The target is an ABM domain-containing protein from Actinomycetes.

Target sequence: MITEHALLTVLPGREAEFETAFGQARAIIAAMPGFRELTLSRSIEAPGTYLLLVGWDRLEDHTVGFRQSPEYQRWKALLHHFYDPFPDVTHFRRVY

Starting nanobody, numbered sequentially rather than by an antibody scheme: EVQLVESGGGLVQAGGSLRLSCVASGIGASTDLMAWYRQPPGNERDWVATIGIGWTGYADSVKGRFTVSRDNAKNTLYLQMNSLEPEDTATYYCQDIIKGIWGQGTLVTVSS

All the structures and binding effects described here are computed predictions, not laboratory measurements.

## Round 1: I98→R

Q: How would you classify the predicted effect of I98→R, in the binder's CDR3, on affinity: enhancing, neutral or detrimental?

A: Strongly detrimental. I98 hydrogen-bonds through its backbone to the target's R74, whereas the arginine variant cannot be placed reliably on the target. A likely reason is repulsion between the new positive charge and R74. The starting design stays.

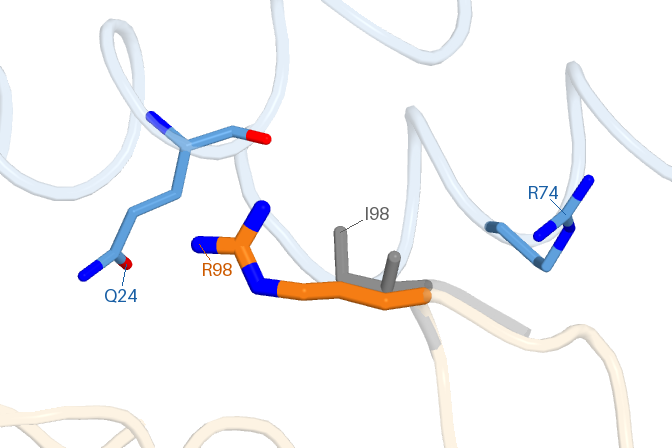
I98→R laid onto the earlier design's pose, with the old side chain in gray, the new one in orange, and target residues Q24 and R74 in blue. Only one of the repeated predictions is pictured each time, with dashes for its possible hydrogen bonds; a bond that most other predictions lack is treated as absent in the text.

## Round 2: G57→F

Q: In predicted binding, is G57→F in CDR2 an improvement or a regression over the starting design?

A: A large regression. G57 only grazes the target's H81, and with phenylalanine no convincing complex forms. There may be no room for a ring, or the loop may need a backbone shape that glycine adopts more easily. G57 is kept.

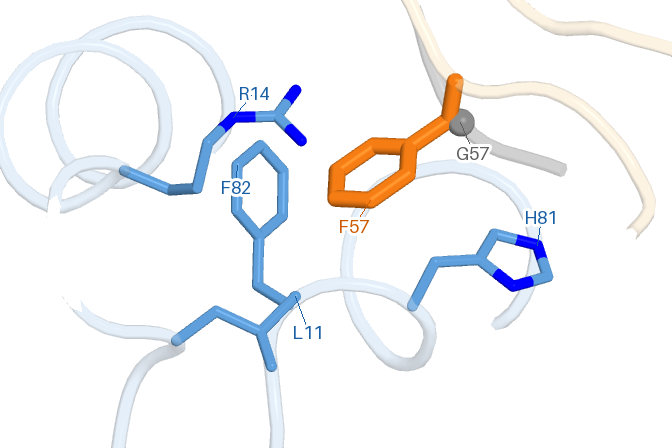
G57→F with target residues L11, R14, H81 and F82.

## Round 3: L33→I

Q: Is L33→I, in CDR1, expected to make this nanobody a weaker binder?

A: No, a stronger one. Leucine and isoleucine both rest against the target's Q24, so the contacts do not explain the gain. Isoleucine branches closer to the backbone and may simply fit better. This variant becomes the best design so far.

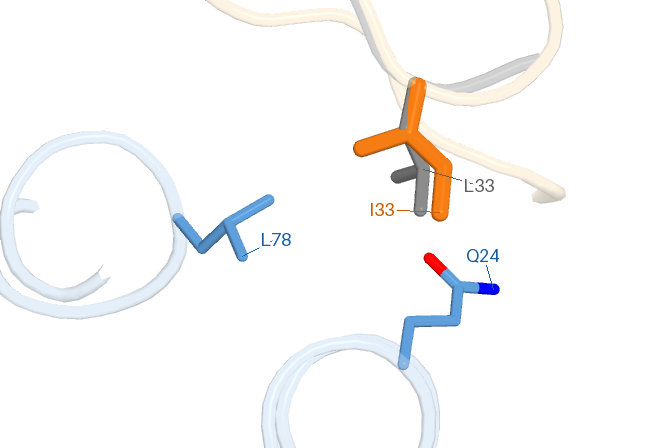
L33→I with target residues Q24 and L78.

## Round 4: I97→D

Q: Is I97→D, in CDR3, enhancing, neutral or detrimental for modelled affinity?

A: Severely detrimental. I97 packs against the target's R74 and L78 and makes a backbone hydrogen bond to R74. With aspartate, the binder's position becomes uncertain. An acid near arginine might suggest a salt bridge, but losing a hydrophobic contact and burying a charge beside L78 probably cost more. I97 stays.

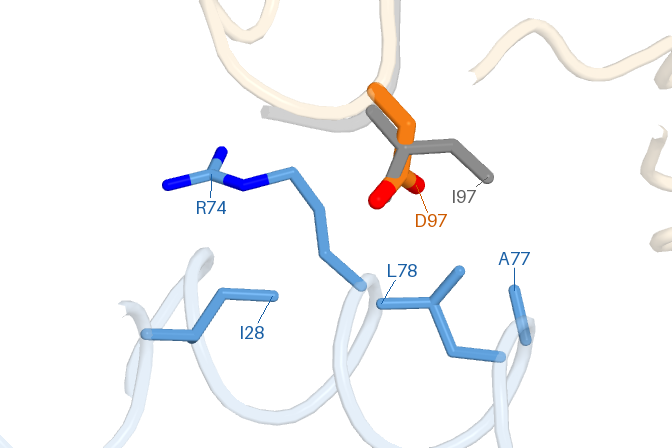
I97→D with target residues I28, R74, A77 and L78.

## Round 5: I97→V

Q: For computed binding, is I97→V an improvement or a regression over the best design so far?

A: Neither; it performs about on par. Valine is also hydrophobic and branched, and it keeps both the backbone hydrogen bond to the target's R74 and the packing against R74 and L78. The binder's framework residue Y37 picks up a hydrogen bond to the backbone of the target's Q73, with no clear net benefit. The replacement is not carried forward.

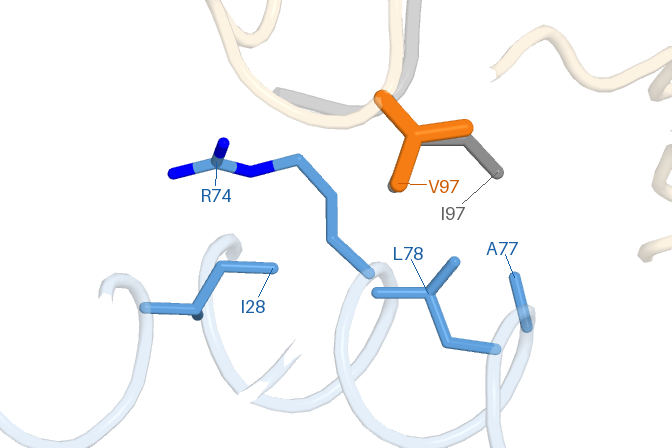
I97→V with target residues I28, R74, A77 and L78.

## Round 6: Y58→K

Q: Does Y58→K, in CDR2, weaken predicted binding?

A: No, it is essentially unchanged. Y58 just brushes the target's H81, and lysine makes no lasting contact. The position seems peripheral enough to trade a ring for a charge at little cost. The design keeps Y58.

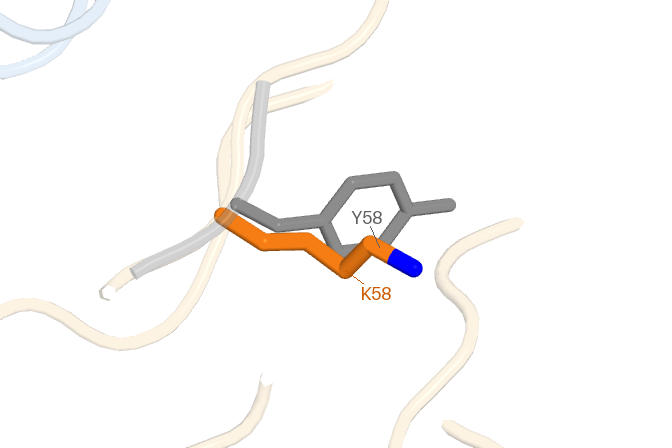
Y58→K, with no target residue close enough to be drawn.

## Round 7: I98→Y

Q: How would you classify I98→Y for predicted affinity: enhancing, neutral or detrimental?

A: Enhancing. Tyrosine retains the backbone hydrogen bond that isoleucine makes to the target's R74. It also lies against the target's Q24 and I28 and hydrogen-bonds to the backbone of Q24. The gain plausibly comes from a ring long enough to cover this patch, tipped with a hydroxyl that can find a polar partner. Y98 joins I33 in the best design so far.

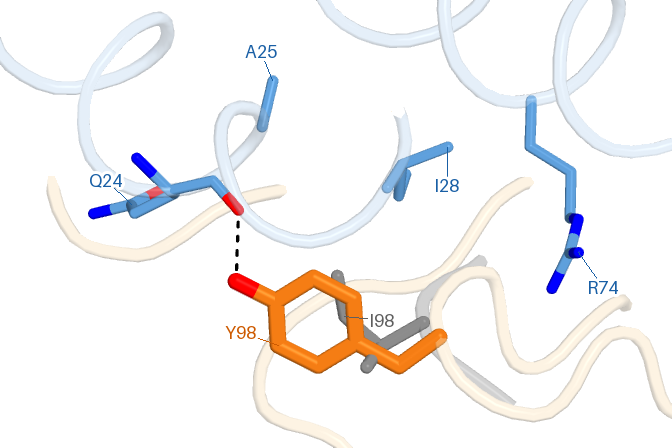
I98→Y with target residues Q24, A25, I28 and R74.

## Round 8: G52→D

Q: In modelled binding, is G52→D in CDR2 an improvement or a regression?

A: A large regression. G52 has only a glancing contact with the target's Q24, and the aspartate variant finds no dependable binding arrangement. Several binder residues gather around Q24, so a charged side chain may crowd them or distort the loop. G52 remains.

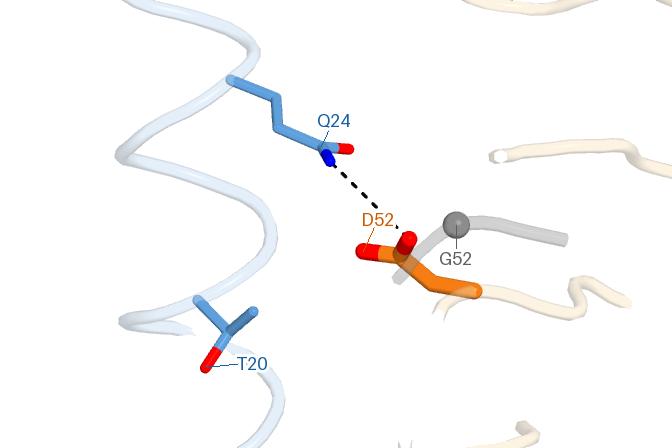
G52→D with target residues T20 and Q24.

## Round 9: Y98→V

Q: Does Y98→V make the nanobody a weaker binder in the prediction?

A: Yes, weaker. Valine preserves the backbone hydrogen bond to the target's R74 but gives up tyrosine's contacts with Q24 and I28. The binder's I53 also loses its backbone hydrogen bond to Q24. Valine appears too short to reach that helix, and Y98 stays.

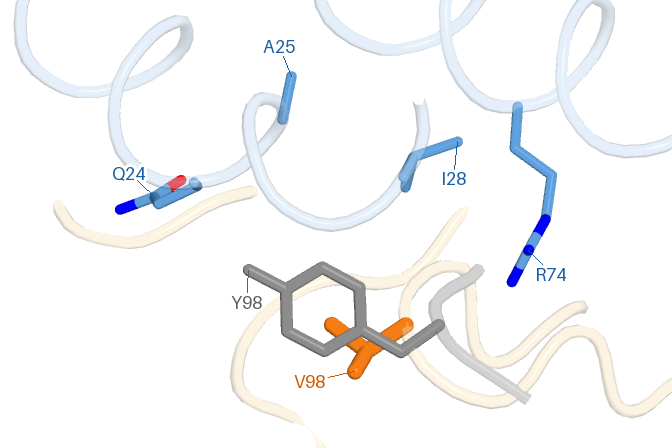
Y98→V with target residues Q24, A25, I28 and R74.

## Round 10: G57→H

Q: Is the computed effect of G57→H on affinity enhancing, neutral or detrimental?

A: Strongly detrimental. Glycine's light touch on the target's H81 gives way to a complex that cannot be modelled with confidence. Histidine is more polar than phenylalanine yet fares similarly, which suggests a problem of bulk or backbone shape. The glycine is retained.

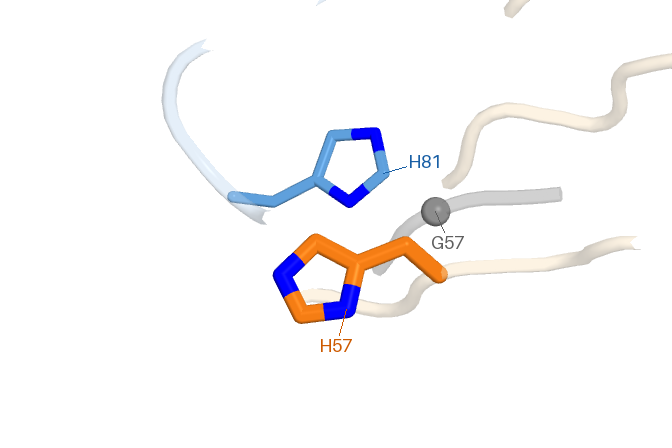
G57→H with target residue H81.

## Round 11: I53→F

Q: Against the best design so far, is I53→F in CDR2 an improvement or a regression in expected binding?

A: A regression. Both residues pack against the target's Q24 and hydrogen-bond to it through their backbone. The variant even adds contacts, from the binder's I33 to the target's L78 and from the binder's W55 to the target's T20. The contacts therefore do not account for the decline. I53 is kept.

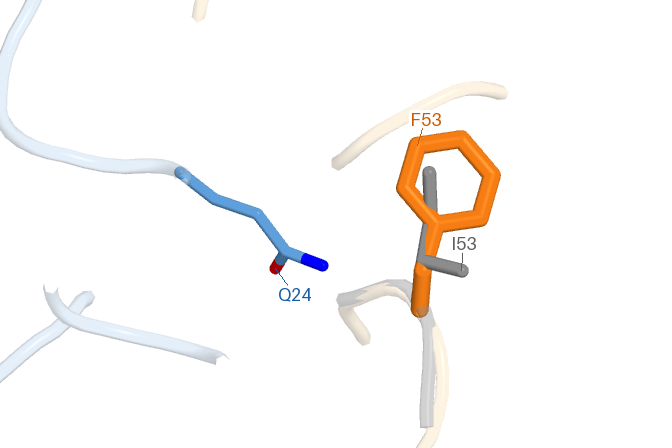
I53→F with target residue Q24.

## Round 12: Y98→G

Q: Is Y98→G predicted to weaken binding to the target?

A: Yes, it weakens it. Tyrosine's contacts with the target's Q24 and I28 vanish, and the backbone hydrogen bond to R74 fades to a faint touch. As with valine, the binder's I53 loses its hydrogen bond to Q24, so the tyrosine may help hold that part of the interface in place. Y98 stays.

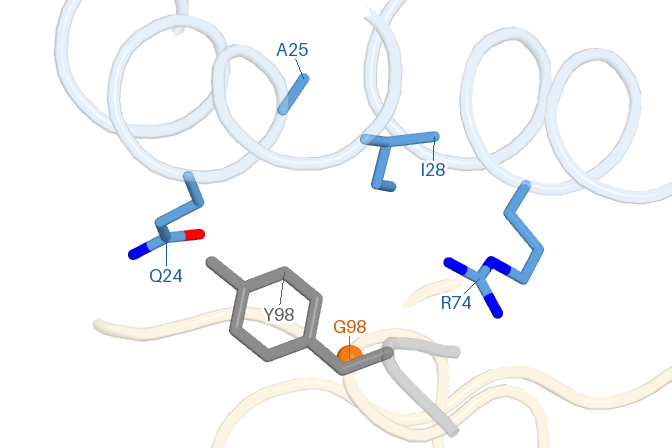
Y98→G with target residues Q24, A25, I28 and R74.

## Round 13: W55→Y

Q: How would you classify W55→Y, in CDR2, for modelled affinity: enhancing, neutral or detrimental?

A: Detrimental. Tryptophan spans the target's E17, A21, L78, H81 and F82 and hydrogen-bonds to Q24. Tyrosine keeps a hydrogen bond to Q24 and packs against E17, T20, A21, Q24 and F82, but no longer against L78 or H81. Elsewhere in the binder, I53 loses its backbone hydrogen bond to Q24, and Y98 stops packing against that residue. The larger double ring seems better able to bridge the two helical stretches, and W55 remains.

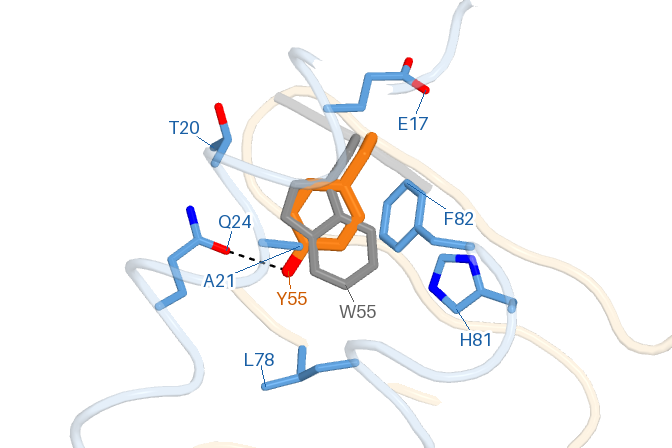
W55→Y with target residues E17, T20, A21, Q24, L78, H81 and F82.

## Round 14: I97→V

Q: With Y98 now in the binder, is I97→V an improvement or a regression in predicted binding?

A: A regression, although it is neutral in round 5. Valine again keeps isoleucine's backbone hydrogen bond to the target's R74 and its packing against R74 and L78, so these contacts leave the drop unexplained. This time the binder's Y37 gains no hydrogen bond. The cost of a shorter side chain may depend on its neighbours. I97 is retained.

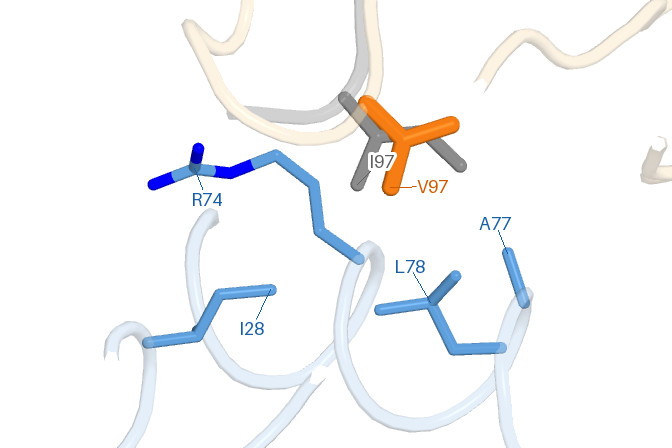
I97→V with target residues I28, R74, A77 and L78.

## Round 15: G57→R

Q: Is G57→R expected to make the nanobody a weaker binder?

A: Yes, far weaker. Where glycine skims the target's H81, arginine leaves the binder without a reliable placement. Aromatic, polar and charged side chains have now all fared badly here. All are large, so limited space or a need for glycine's flexibility remains the likeliest reading. G57 stays.

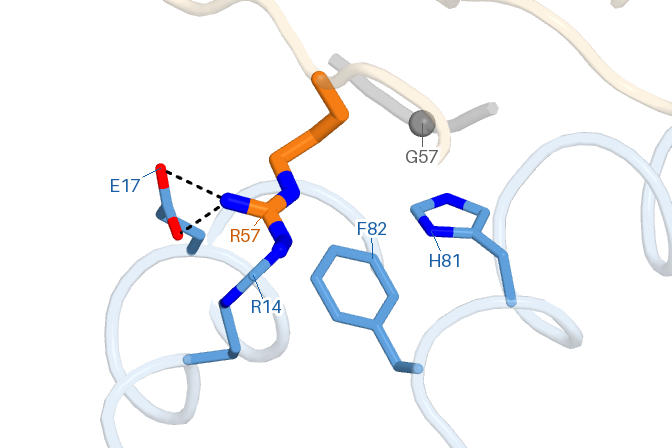
G57→R with target residues R14, E17, H81 and F82.

## Round 16: I33→H

Q: Is I33→H, in CDR1, enhancing, neutral or detrimental for predicted affinity?

A: Severely detrimental. Isoleucine sits against the target's Q24, while the histidine variant yields no trustworthy complex. Since leucine and isoleucine both make that contact, the site probably suits an aliphatic side chain better than a polar ring. I33 is kept.

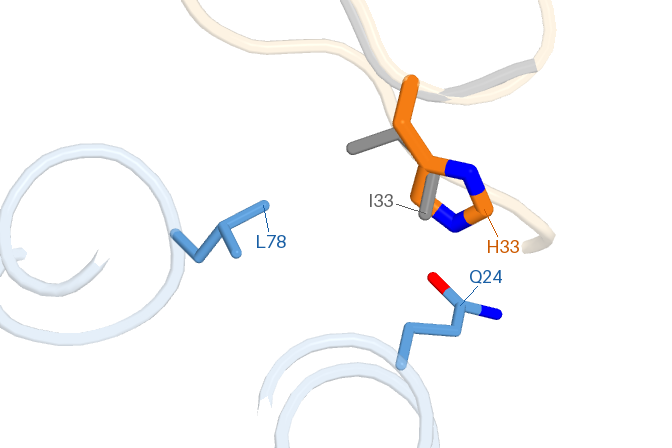
I33→H laid onto the earlier design's pose, with target residues Q24 and L78.

## What this target wants from a binder

The best design overall is L33→I + I98→Y. It is predicted to be a far better binder than the starting nanobody, and its interface is modelled with confidence.

Final sequence: EVQLVESGGGLVQAGGSLRLSCVASGIGASTDIMAWYRQPPGNERDWVATIGIGWTGYADSVKGRFTVSRDNAKNTLYLQMNSLEPEDTATYYCQDIYKGIWGQGTLVTVSS

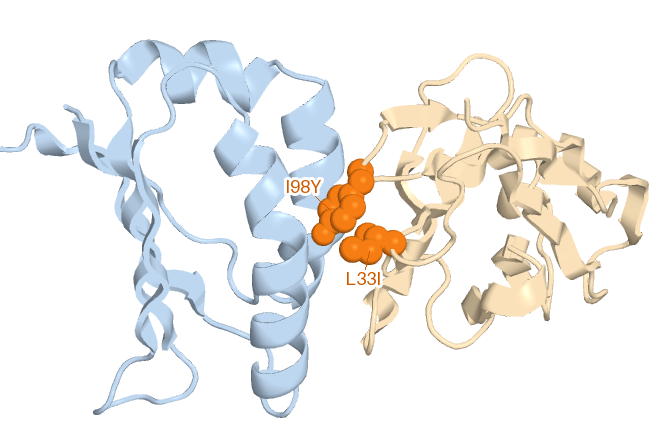
The whole final complex, with the target in pale blue, the binder in pale orange and the side chains that differ from the start as orange spheres.

The predictions favor a binder that bridges two helical stretches of the target, E17 to I28 and Q73 to F82. Two binder aromatics reach both. Tryptophan at 55 does better than tyrosine, and tyrosine at 98 does better than isoleucine, valine or glycine. Around them, isoleucine is the favored side chain among those tried at binder positions 33 and 53, against the target's Q24, and at 97, against the target's R74 and L78.

Four binder residues that no round tests complete the modelled interface. W47 lies against the target's A77 and H81, T50 contacts A77 and hydrogen-bonds to its backbone, T56 makes a backbone hydrogen bond to R14, and Q95 rests against R74. At the edge, binder position 58 tolerates lysine.

In the binder, the predictions favor keeping glycine at 52 and 57, however little those residues touch the target. They weigh most heavily against large side chains at 57, aspartate at 52 or 97, arginine at 98 and histidine at 33. They also disfavor phenylalanine at 53 and, once Y98 is present, valine at 97, even though both preserve their position's contacts.